Researcher: The target is an archaeal winged helix-turn-helix domain-containing protein.

Target sequence: MAFNPTEKKLLNNLYAVRGWVSTRQIADRARLSWETADKYLKGLSEDDFVLQQSEGKKSLWKFNFDKWSELRKKSKKI

Starting antibody Fv, numbered sequentially along each chain: VH: EVQLQQSGAELVRPGASVKLSCTASGFTFTHGPMHWVKQRPEQGLEWIGRIAPSSGRTRYAPKFQDKATITADTSSNTAYLQLSSLTSEDTAVYYCTRNVYYPDGLRTYWGQGTTLTVSS VL: DIQMTQTTSSLSASLGDRVTISCRASQDVYGLLNWYQQKPDGTVKLLIYYTSRLASGVPSRFSGSGSGTDYSLTISNLEQEDIATYFCQQTFSHPFTFGGGTKVEIK

Here is the predicted structure of the unmutated complex.
Amino acid sequence: MAFNPTEKKLLNNLYAVRGWVSTRQIADRARLSWETADKYLKGLSEDDFVLQQSEGKKSLWKFNFDKWSELRKKSKKI
Amino acid sequence: EVQLQQSGAELVRPGASVKLSCTASGFTFTHGPMHWVKQRPEQGLEWIGRIAPSSGRTRYAPKFQDKATITADTSSNTAYLQLSSLTSEDTAVYYCTRNVYYPDGLRTYWGQGTTLTVSS
Amino acid sequence: DIQMTQTTSSLSASLGDRVTISCRASQDVYGLLNWYQQKPDGTVKLLIYYTSRLASGVPSRFSGSGSGTDYSLTISNLEQEDIATYFCQQTFSHPFTFGGGTKVEIK
Repeated sequence: MAFNPTEKKLLNNLYAVRGWVSTRQIADRARLSWETADKYLKGLSEDDFVLQQSEGKKSLWKFNFDKWSELRKKSKKI
Repeated sequence: EVQLQQSGAELVRPGASVKLSCTASGFTFTHGPMHWVKQRPEQGLEWIGRIAPSSGRTRYAPKFQDKATITADTSSNTAYLQLSSLTSEDTAVYYCTRNVYYPDGLRTYWGQGTTLTVSS
Repeated sequence: DIQMTQTTSSLSASLGDRVTISCRASQDVYGLLNWYQQKPDGTVKLLIYYTSRLASGVPSRFSGSGSGTDYSLTISNLEQEDIATYFCQQTFSHPFTFGGGTKVEIK
């Protein structure tokens, strides 16, 4: 359950925006390149820490509040 | 309209290998993991592993690490489960599963199951 | 591996009864506990995810509760279509292990 600094940046920014955002939008907010954000967002979605959808030709991303609300309630390790 | 269509029943001999398939429709295949589950009568459900189709990265339960190989083909929206060195212990129904998140909650789709029979 | 135990393998109840099915984990699963229904024809659907969240399209007579290692599924008003086997699954740590199942029958 350990996340590197880039993953933490993405998670914190997704938590703050609360809604669905494009890769470009979240990359800009996290001060990351599009390619870096895309790579780490895909990694975070592999085990449902973030959610992914399509809007036309682009991916949208969202913080998985359901999963994280359970983890945050019970764990001090995060 | 989401569907997971699994390949048909298999009858194979001990020692052989088999490759089962699960073809997805109604959702974007690469946007989340595909899981495989084994069910034997009397033994219940066992999680085999999962694949992230976009990266090809897999995770396996330790007991299936040397038995199962999970792959995905994003051009055909198909996940595969290959089982090697088959024994009677591999006789089971195998399911693929997928989570899809909706505004009103999570839904998990299960394929119809593929029956594998290993017999001499 | 986290072992999931459903000590009751089958139970019988009357239509309209309140039915509770228990599931125990060998260690804390931090509320990442799902419940599935498998009908006699083999079809499986998710009922409850993350302890108490109702899955999409599932009737409100199903509910879940628990924390730590002890979890339960409750059917508040048993109906004929609820004849099935119910499985818990933890999704906290790989491998995502299942309980042995509890078969619910109508008296």

Modeller: All structures and binding effects here are model predictions, so experiments might show something different.

Researcher: Would the binder bind better or worse after VH Y101S?

Modeller: Worse, the prediction says. In CDR-H3, the tyrosine hydrogen-bonds to target D48 and rests against target L51. Serine only grazes target W20, L51 and Q53, and is probably too short to replace the ring. New hydrogen bonds from VH T28 to target S54 and VH H31 to target S59 do not compensate.

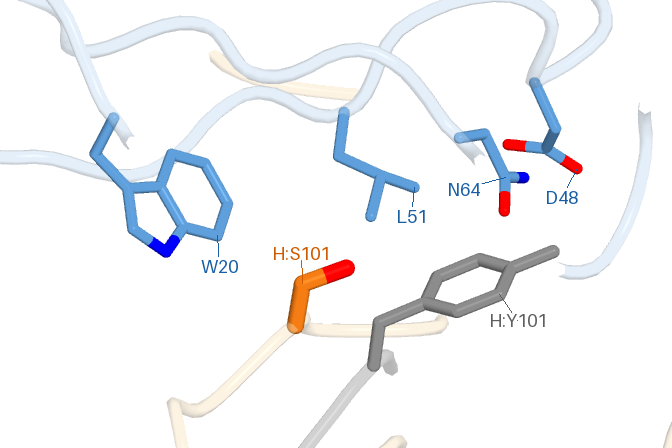
VH Y101S, with the old side chain gray, the new one orange, and target W20, D48, L51 and N64 blue. The close-ups each come from a single predicted structure, whose polar contacts are dashed; the text counts only contacts that most of the models share.

Researcher: Is VH Y101I with VL L32Y a help, a hindrance or neither?

Modeller: A large predicted hindrance. This replaces both the tyrosine at target D48 and L51 and the CDR-L1 leucine lying against target K67 and L71. The variant cannot be placed reliably, so its contacts are unknown, and neither mutation can be blamed alone.

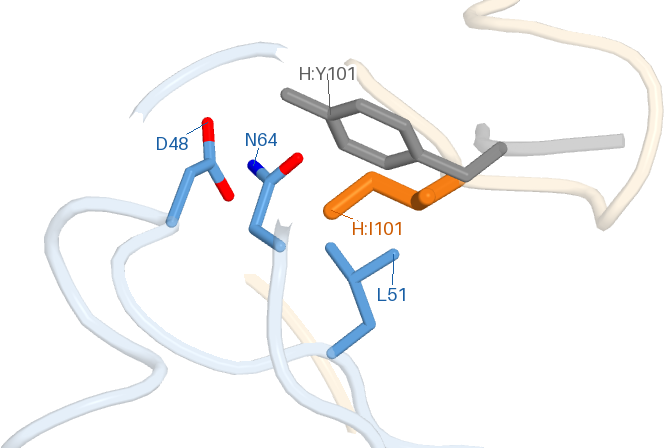
VH Y101I overlaid on the earlier pose, with target D48, L51 and N64.

Researcher: Does VH H31L with VL Y49H weaken or strengthen the grip?

Modeller: It is expected to weaken it greatly. VH H31, in CDR-H1, sits against target Q52 and S54, while the framework residue VL Y49 just brushes target D66. No dependable pose emerges to explain the loss.

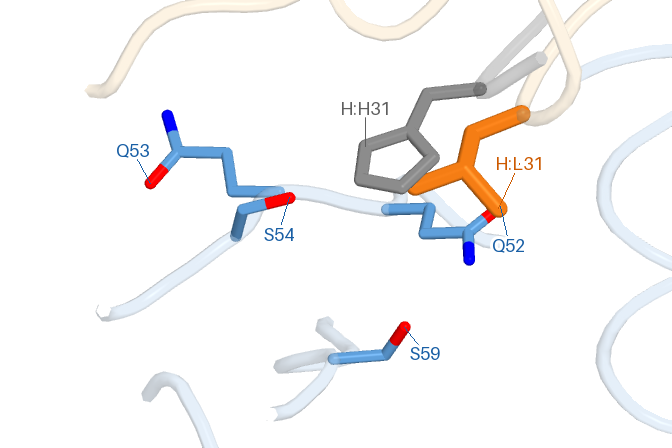
VH H31L overlaid on the earlier pose, with target Q52, Q53, S54 and S59.

Researcher: Does VL L32F strengthen the hold on the target?

Modeller: No, predicted binding gets weaker. The leucine's space against target K67 and L71 may not suit an aromatic ring. That would also fit the design containing VL L32Y, but the phenylalanine's placement is uncertain.

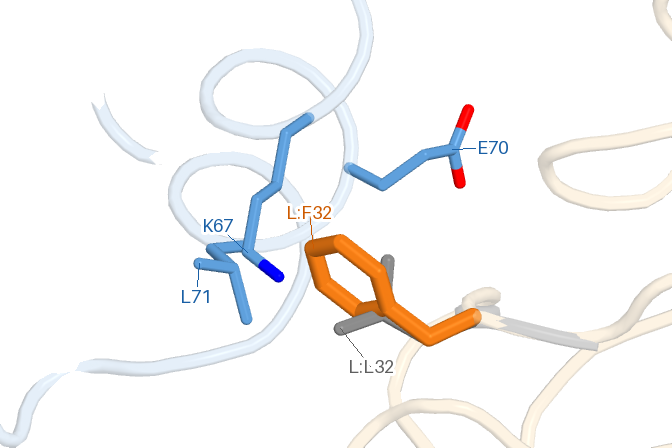
VL L32F overlaid on the earlier pose, with target K67, E70 and L71.

Researcher: Would binding be better or worse after VH S55N and VL Y30H?

Modeller: Worse, as modelled. VH S55 in CDR-H2 hydrogen-bonds to target E46, and VL Y30 in CDR-L1 leans on target K74. The replacements have no trustworthy pose, and their effects cannot be separated.

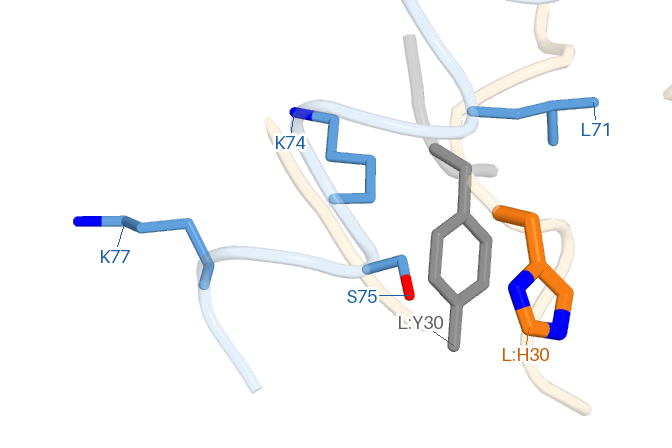
VL Y30H, with target L71, K74, S75 and K77.

Researcher: What is your verdict on VL Y50F with VL F92R?

Modeller: A major hindrance to predicted binding. VL Y50 in CDR-L2 lies against target D66 and K67, and VL F92 in CDR-L3 against target L71. Losing a hydroxyl or putting a charge beside a leucine could each be costly, but the new geometry is unresolved.

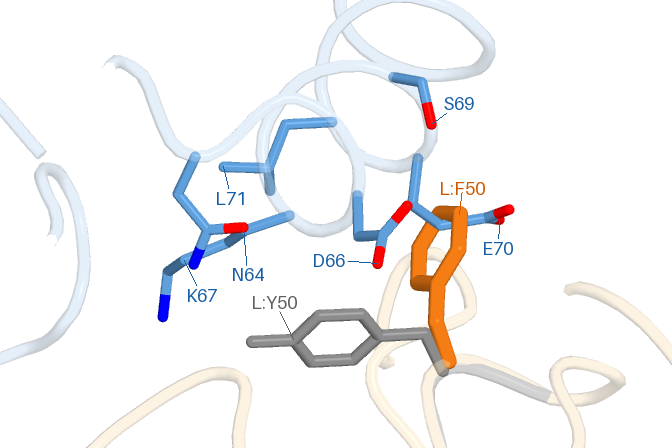
VL Y50F overlaid on the earlier pose, with target residues including D66, K67 and E70.

Researcher: Does VL Y30E tighten or loosen the grip?

Modeller: It loosens it in the model. The tyrosine touches target K74, so glutamate might seem a natural salt-bridge partner. No reliable pose supports that pairing, however, and the contacts leave the result unexplained.

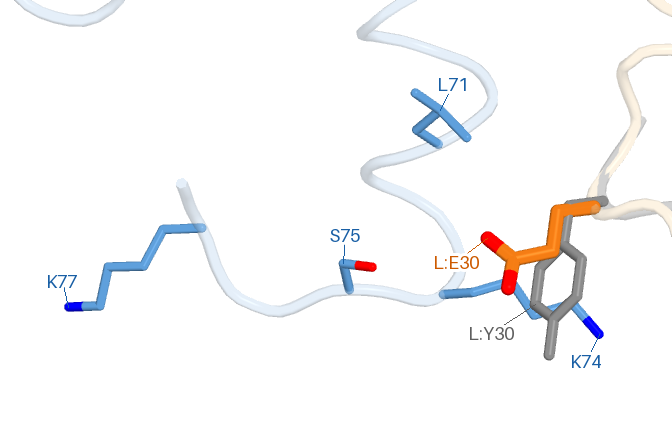
VL Y30E, with target L71, K74, S75 and K77.

Researcher: Does VH Y101W strengthen the hold?

Modeller: Yes, predicted binding is far stronger, and this becomes the working design. Tryptophan keeps the hydrogen bond to target D48 and the contact with target L51. It also presses against D48, while its backbone hydrogen-bonds to target S54. The larger ring probably covers this patch more fully while still offering a hydrogen-bond donor, a combination that serine and isoleucine lack.

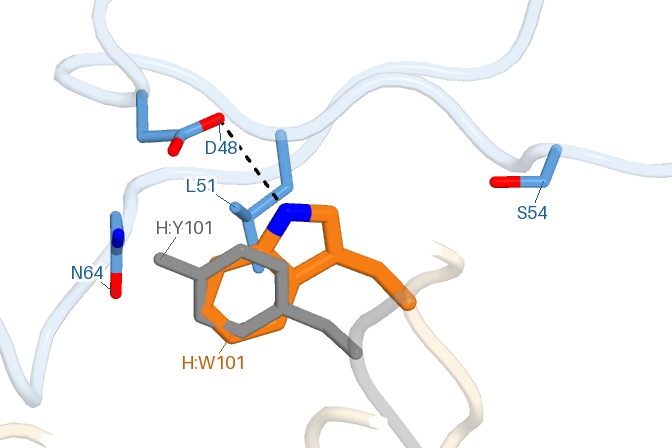
VH Y101W, with target D48, L51, S54 and N64.

Researcher: Would that design bind better or worse after VH H31D?

Modeller: Better, by prediction, so the mutation joins the working design. Histidine contacts target Q52 and S54 and hydrogen-bonds to the target Q53 backbone. Aspartate fits against all three and bonds to both the backbone and side chain of target S54, which plausibly suits its two acceptor oxygens. Nearby, VH T28 trades its hydrogen bonds to the target backbone for packing against target S54, and VH F27 loses contact there.

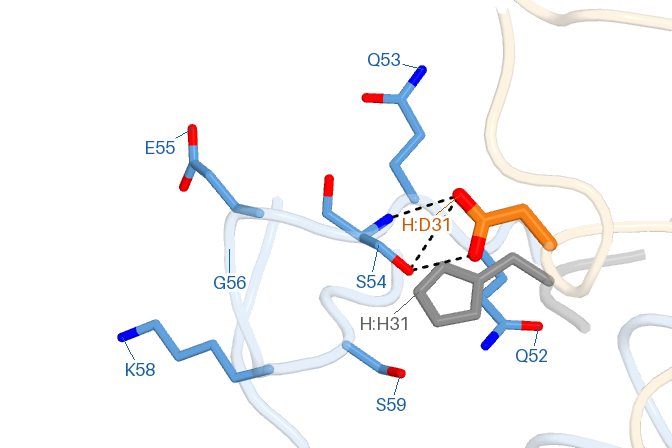
VH H31D, with target residues including Q52, Q53 and S54.

Researcher: Is VL D28N a help, a hindrance or neither?

Modeller: A severe hindrance, as computed. The CDR-L1 aspartate forms a salt bridge with target K74, whereas neutral asparagine finds no stable partner. The pose shifts, and the hydrogen bond from VH S55 to target E46 is among the losses. The cost may therefore reflect the wider rearrangement as well as the missing bridge.

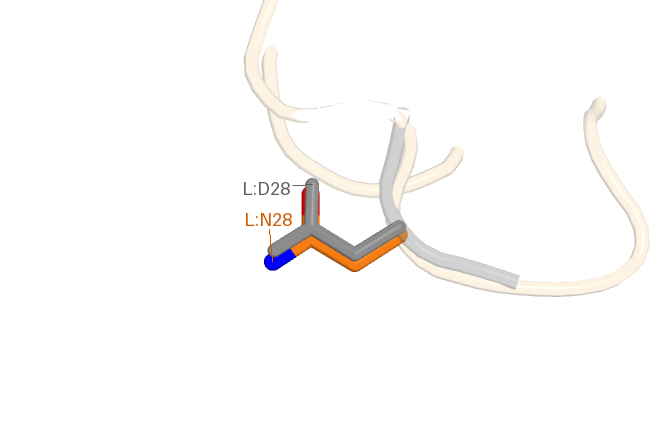
VL D28N, with the old binder overlaid on the new pose and no target residue near enough to draw.

Researcher: Does VH S55D with VL F92L weaken or strengthen the grip?

Modeller: It weakens the modelled grip sharply. VH D55 forms a salt bridge with target K42 in place of serine's hydrogen bond to target E46. VL L92 gives up target L71, touches target M1 and bonds through its backbone to target K67. The bridge from VL D28 to target K74 also disappears. The new contacts apparently do not repay the lost ones, though either mutation could be responsible.

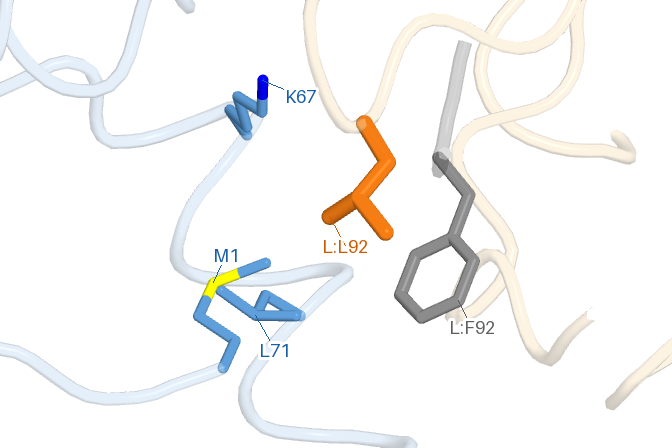
VL F92L, with target M1, K67 and L71.

Researcher: Does VL Y50N with VL F96P strengthen the hold?

Modeller: No, binding is expected to be much weaker. In the working design, VL Y50 spans target D66, K67 and E70, while VL F96 in CDR-L3 skims target D47. Asparagine offers less surface and proline may distort the loop, but without a credible pose these are guesses.

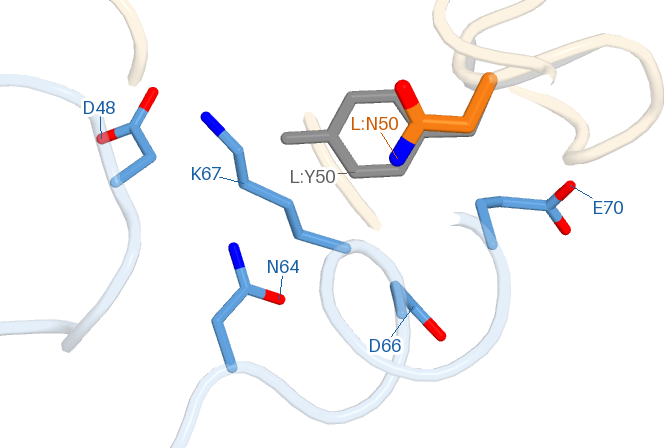
VL Y50N overlaid on the earlier pose, with target residues including D66, K67 and E70.

Researcher: Would binding be better or worse after VH D31N?

Modeller: Far worse, in the prediction. Asparagine hydrogen-bonds to target Q52 and S54, but lacks aspartate's bond to the S54 backbone and its close fit against target Q53 and S54. VH T28 also loses target S54, and VH S55 its bond to target E46. Aspartate and asparagine are similar in size, so the carboxylate itself seems to matter.

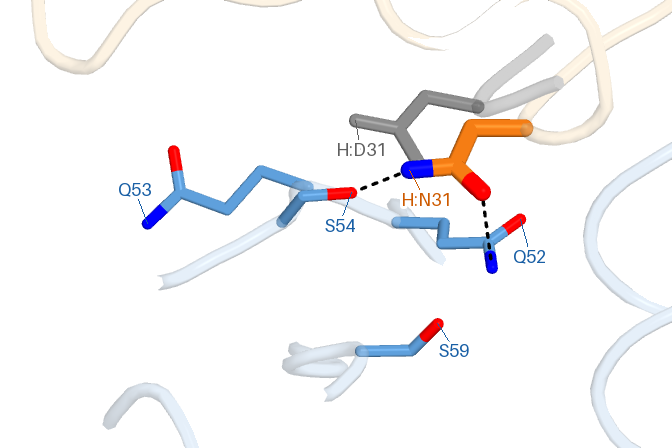
VH D31N, with target Q52, Q53, S54 and S59.

Researcher: What is your verdict on VH P33E with VL Y50F?

Modeller: A large hindrance to computed binding. VH P33 in CDR-H1 lightly touches target S45 and E46, so a glutamate there might be repelled. VL Y50F removes the hydroxyl from the ring lying across target D66, K67 and E70. The pose is uncertain, and neither design containing VL Y50F tests it alone.

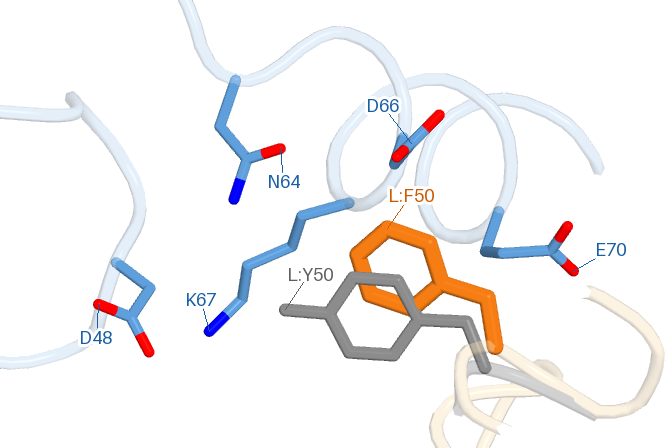
VL Y50F overlaid on the earlier pose, with target D48, N64, D66, K67 and E70.

Researcher: Does VH R57K weaken or strengthen the grip?

Modeller: Neither, the predicted grip is essentially unchanged. At this CDR-H2 position, lysine still rests against target E46 but loses arginine's salt bridge, while VH S54 gains contact with target K42. The bridge may be dispensable, or its loss offset. The working design keeps arginine.

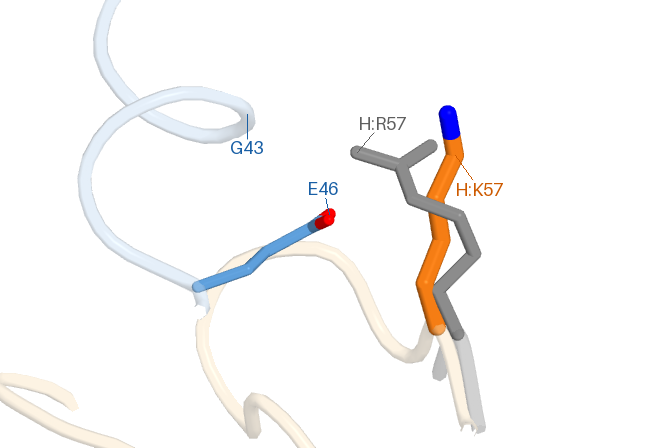
VH R57K, with target G43 and E46.

Researcher: Does VL Y30K with VL F96Y strengthen the hold?

Modeller: Yes, modelled binding strengthens, and both enter the working design. VL K30 lies against target L71, where the tyrosine had met target K74. VL Y96, with its added hydroxyl, turns a glancing contact with target D47 into a hydrogen bond. VH R50 gains a bond to the target E46 backbone, and VH N99 one to target D48.

These gains appear to outweigh losses that include the VH S55 bond to target E46 and the VL D28 bridge to target K74, so that bridge is not always needed. Neither mutation can take the credit alone.

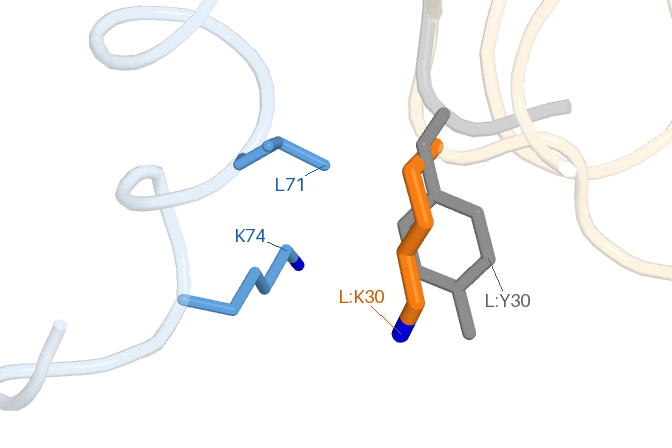
VL Y30K, with target L71 and K74.

Researcher: Would binding be better or worse after VL Y50L and VL T51L?

Modeller: Much worse, the model suggests. In CDR-L2, VL L50 keeps contact with target D66 and K67 but loses target E70, which VL position 51 hardly reaches with either side chain. The bonds just gained by VH R50 and VH N99 vanish, although others form. Losing the ring is a plausible cause, but it is not isolated.

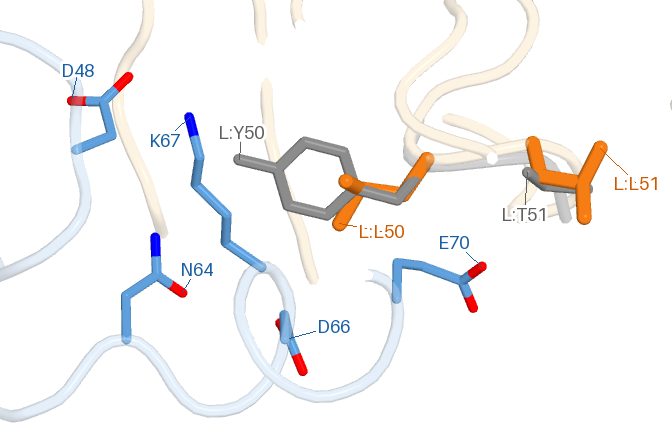
VL Y50L and VL T51L, with target residues including D66, K67 and E70.

Researcher: Is VH T30Y with VH P33Y a help, a hindrance or neither?

Modeller: A large predicted hindrance. In CDR-H1, VH position 30 merely swaps a faint contact with target Q52 for one with target S54. VH Y33 nestles against target S45 and E46, which proline only grazes, and hydrogen-bonds to S45 and the E46 backbone. Yet VH A52 loses target E46, VH N99 loses target D48, and VL L32 loses target E70. The added bulk may win its contacts by displacing others.

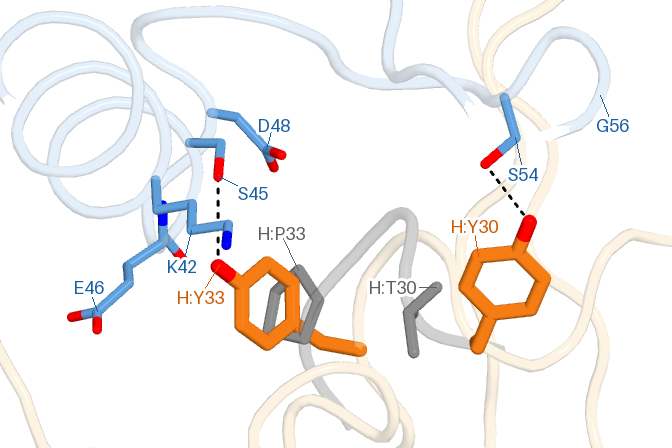
VH P33Y and VH T30Y, with target residues including S45, E46, D48 and S54.

Researcher: Which design is best overall?

Modeller: The one carrying VH H31D, VH Y101W, VL Y30K and VL F96Y. It is predicted to bind far better than the start, and its interface is modelled with confidence.

Its sequence: VH: EVQLQQSGAELVRPGASVKLSCTASGFTFTDGPMHWVKQRPEQGLEWIGRIAPSSGRTRYAPKFQDKATITADTSSNTAYLQLSSLTSEDTAVYYCTRNVWYPDGLRTYWGQGTTLTVSS VL: DIQMTQTTSSLSASLGDRVTISCRASQDVKGLLNWYQQKPDGTVKLLIYYTSRLASGVPSRFSGSGSGTDYSLTISNLEQEDIATYFCQQTFSHPYTFGGGTKVEIK

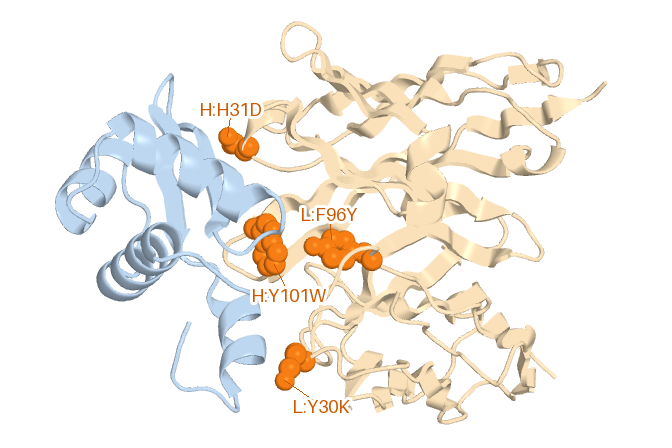
The whole final complex, with the target pale blue, the binder pale orange and side chains that differ from the start as orange spheres.

Researcher: What does this target want from a binder?

Modeller: The predictions most clearly favor tryptophan at VH 101, whose broad ring ends up against target D48, L51 and N64, and aspartate at VH 31, accepting hydrogen bonds from the target strand at S54. Single mutations support both.

They also favor positive charges and hydrogen-bond donors facing the target's acidic E46, D47 and D48. VH R50, VH R57, VH N99, VL H94 and VL Y96 supply these, and lysine does about as well at VH 57. Along the target helix from D66 to L71, the favored design uses aromatic VL Y49, Y50 and F92, aliphatic VL L32 and the long side chain of VL K30, with VL R53 forming salt bridges to target D66 and E70. Much of this rests on contacts or paired mutations, so it is less certain.

The predictions argue against serine at VH 101, asparagine at VH 31 or VL 28, phenylalanine at VL 32 and glutamate at VL 30. Replacing VL Y50, VL F92 or VH P33 also fares poorly, though the evidence there comes only from pairs. A new contact is best judged alongside whatever the rest of the modelled interface gives up.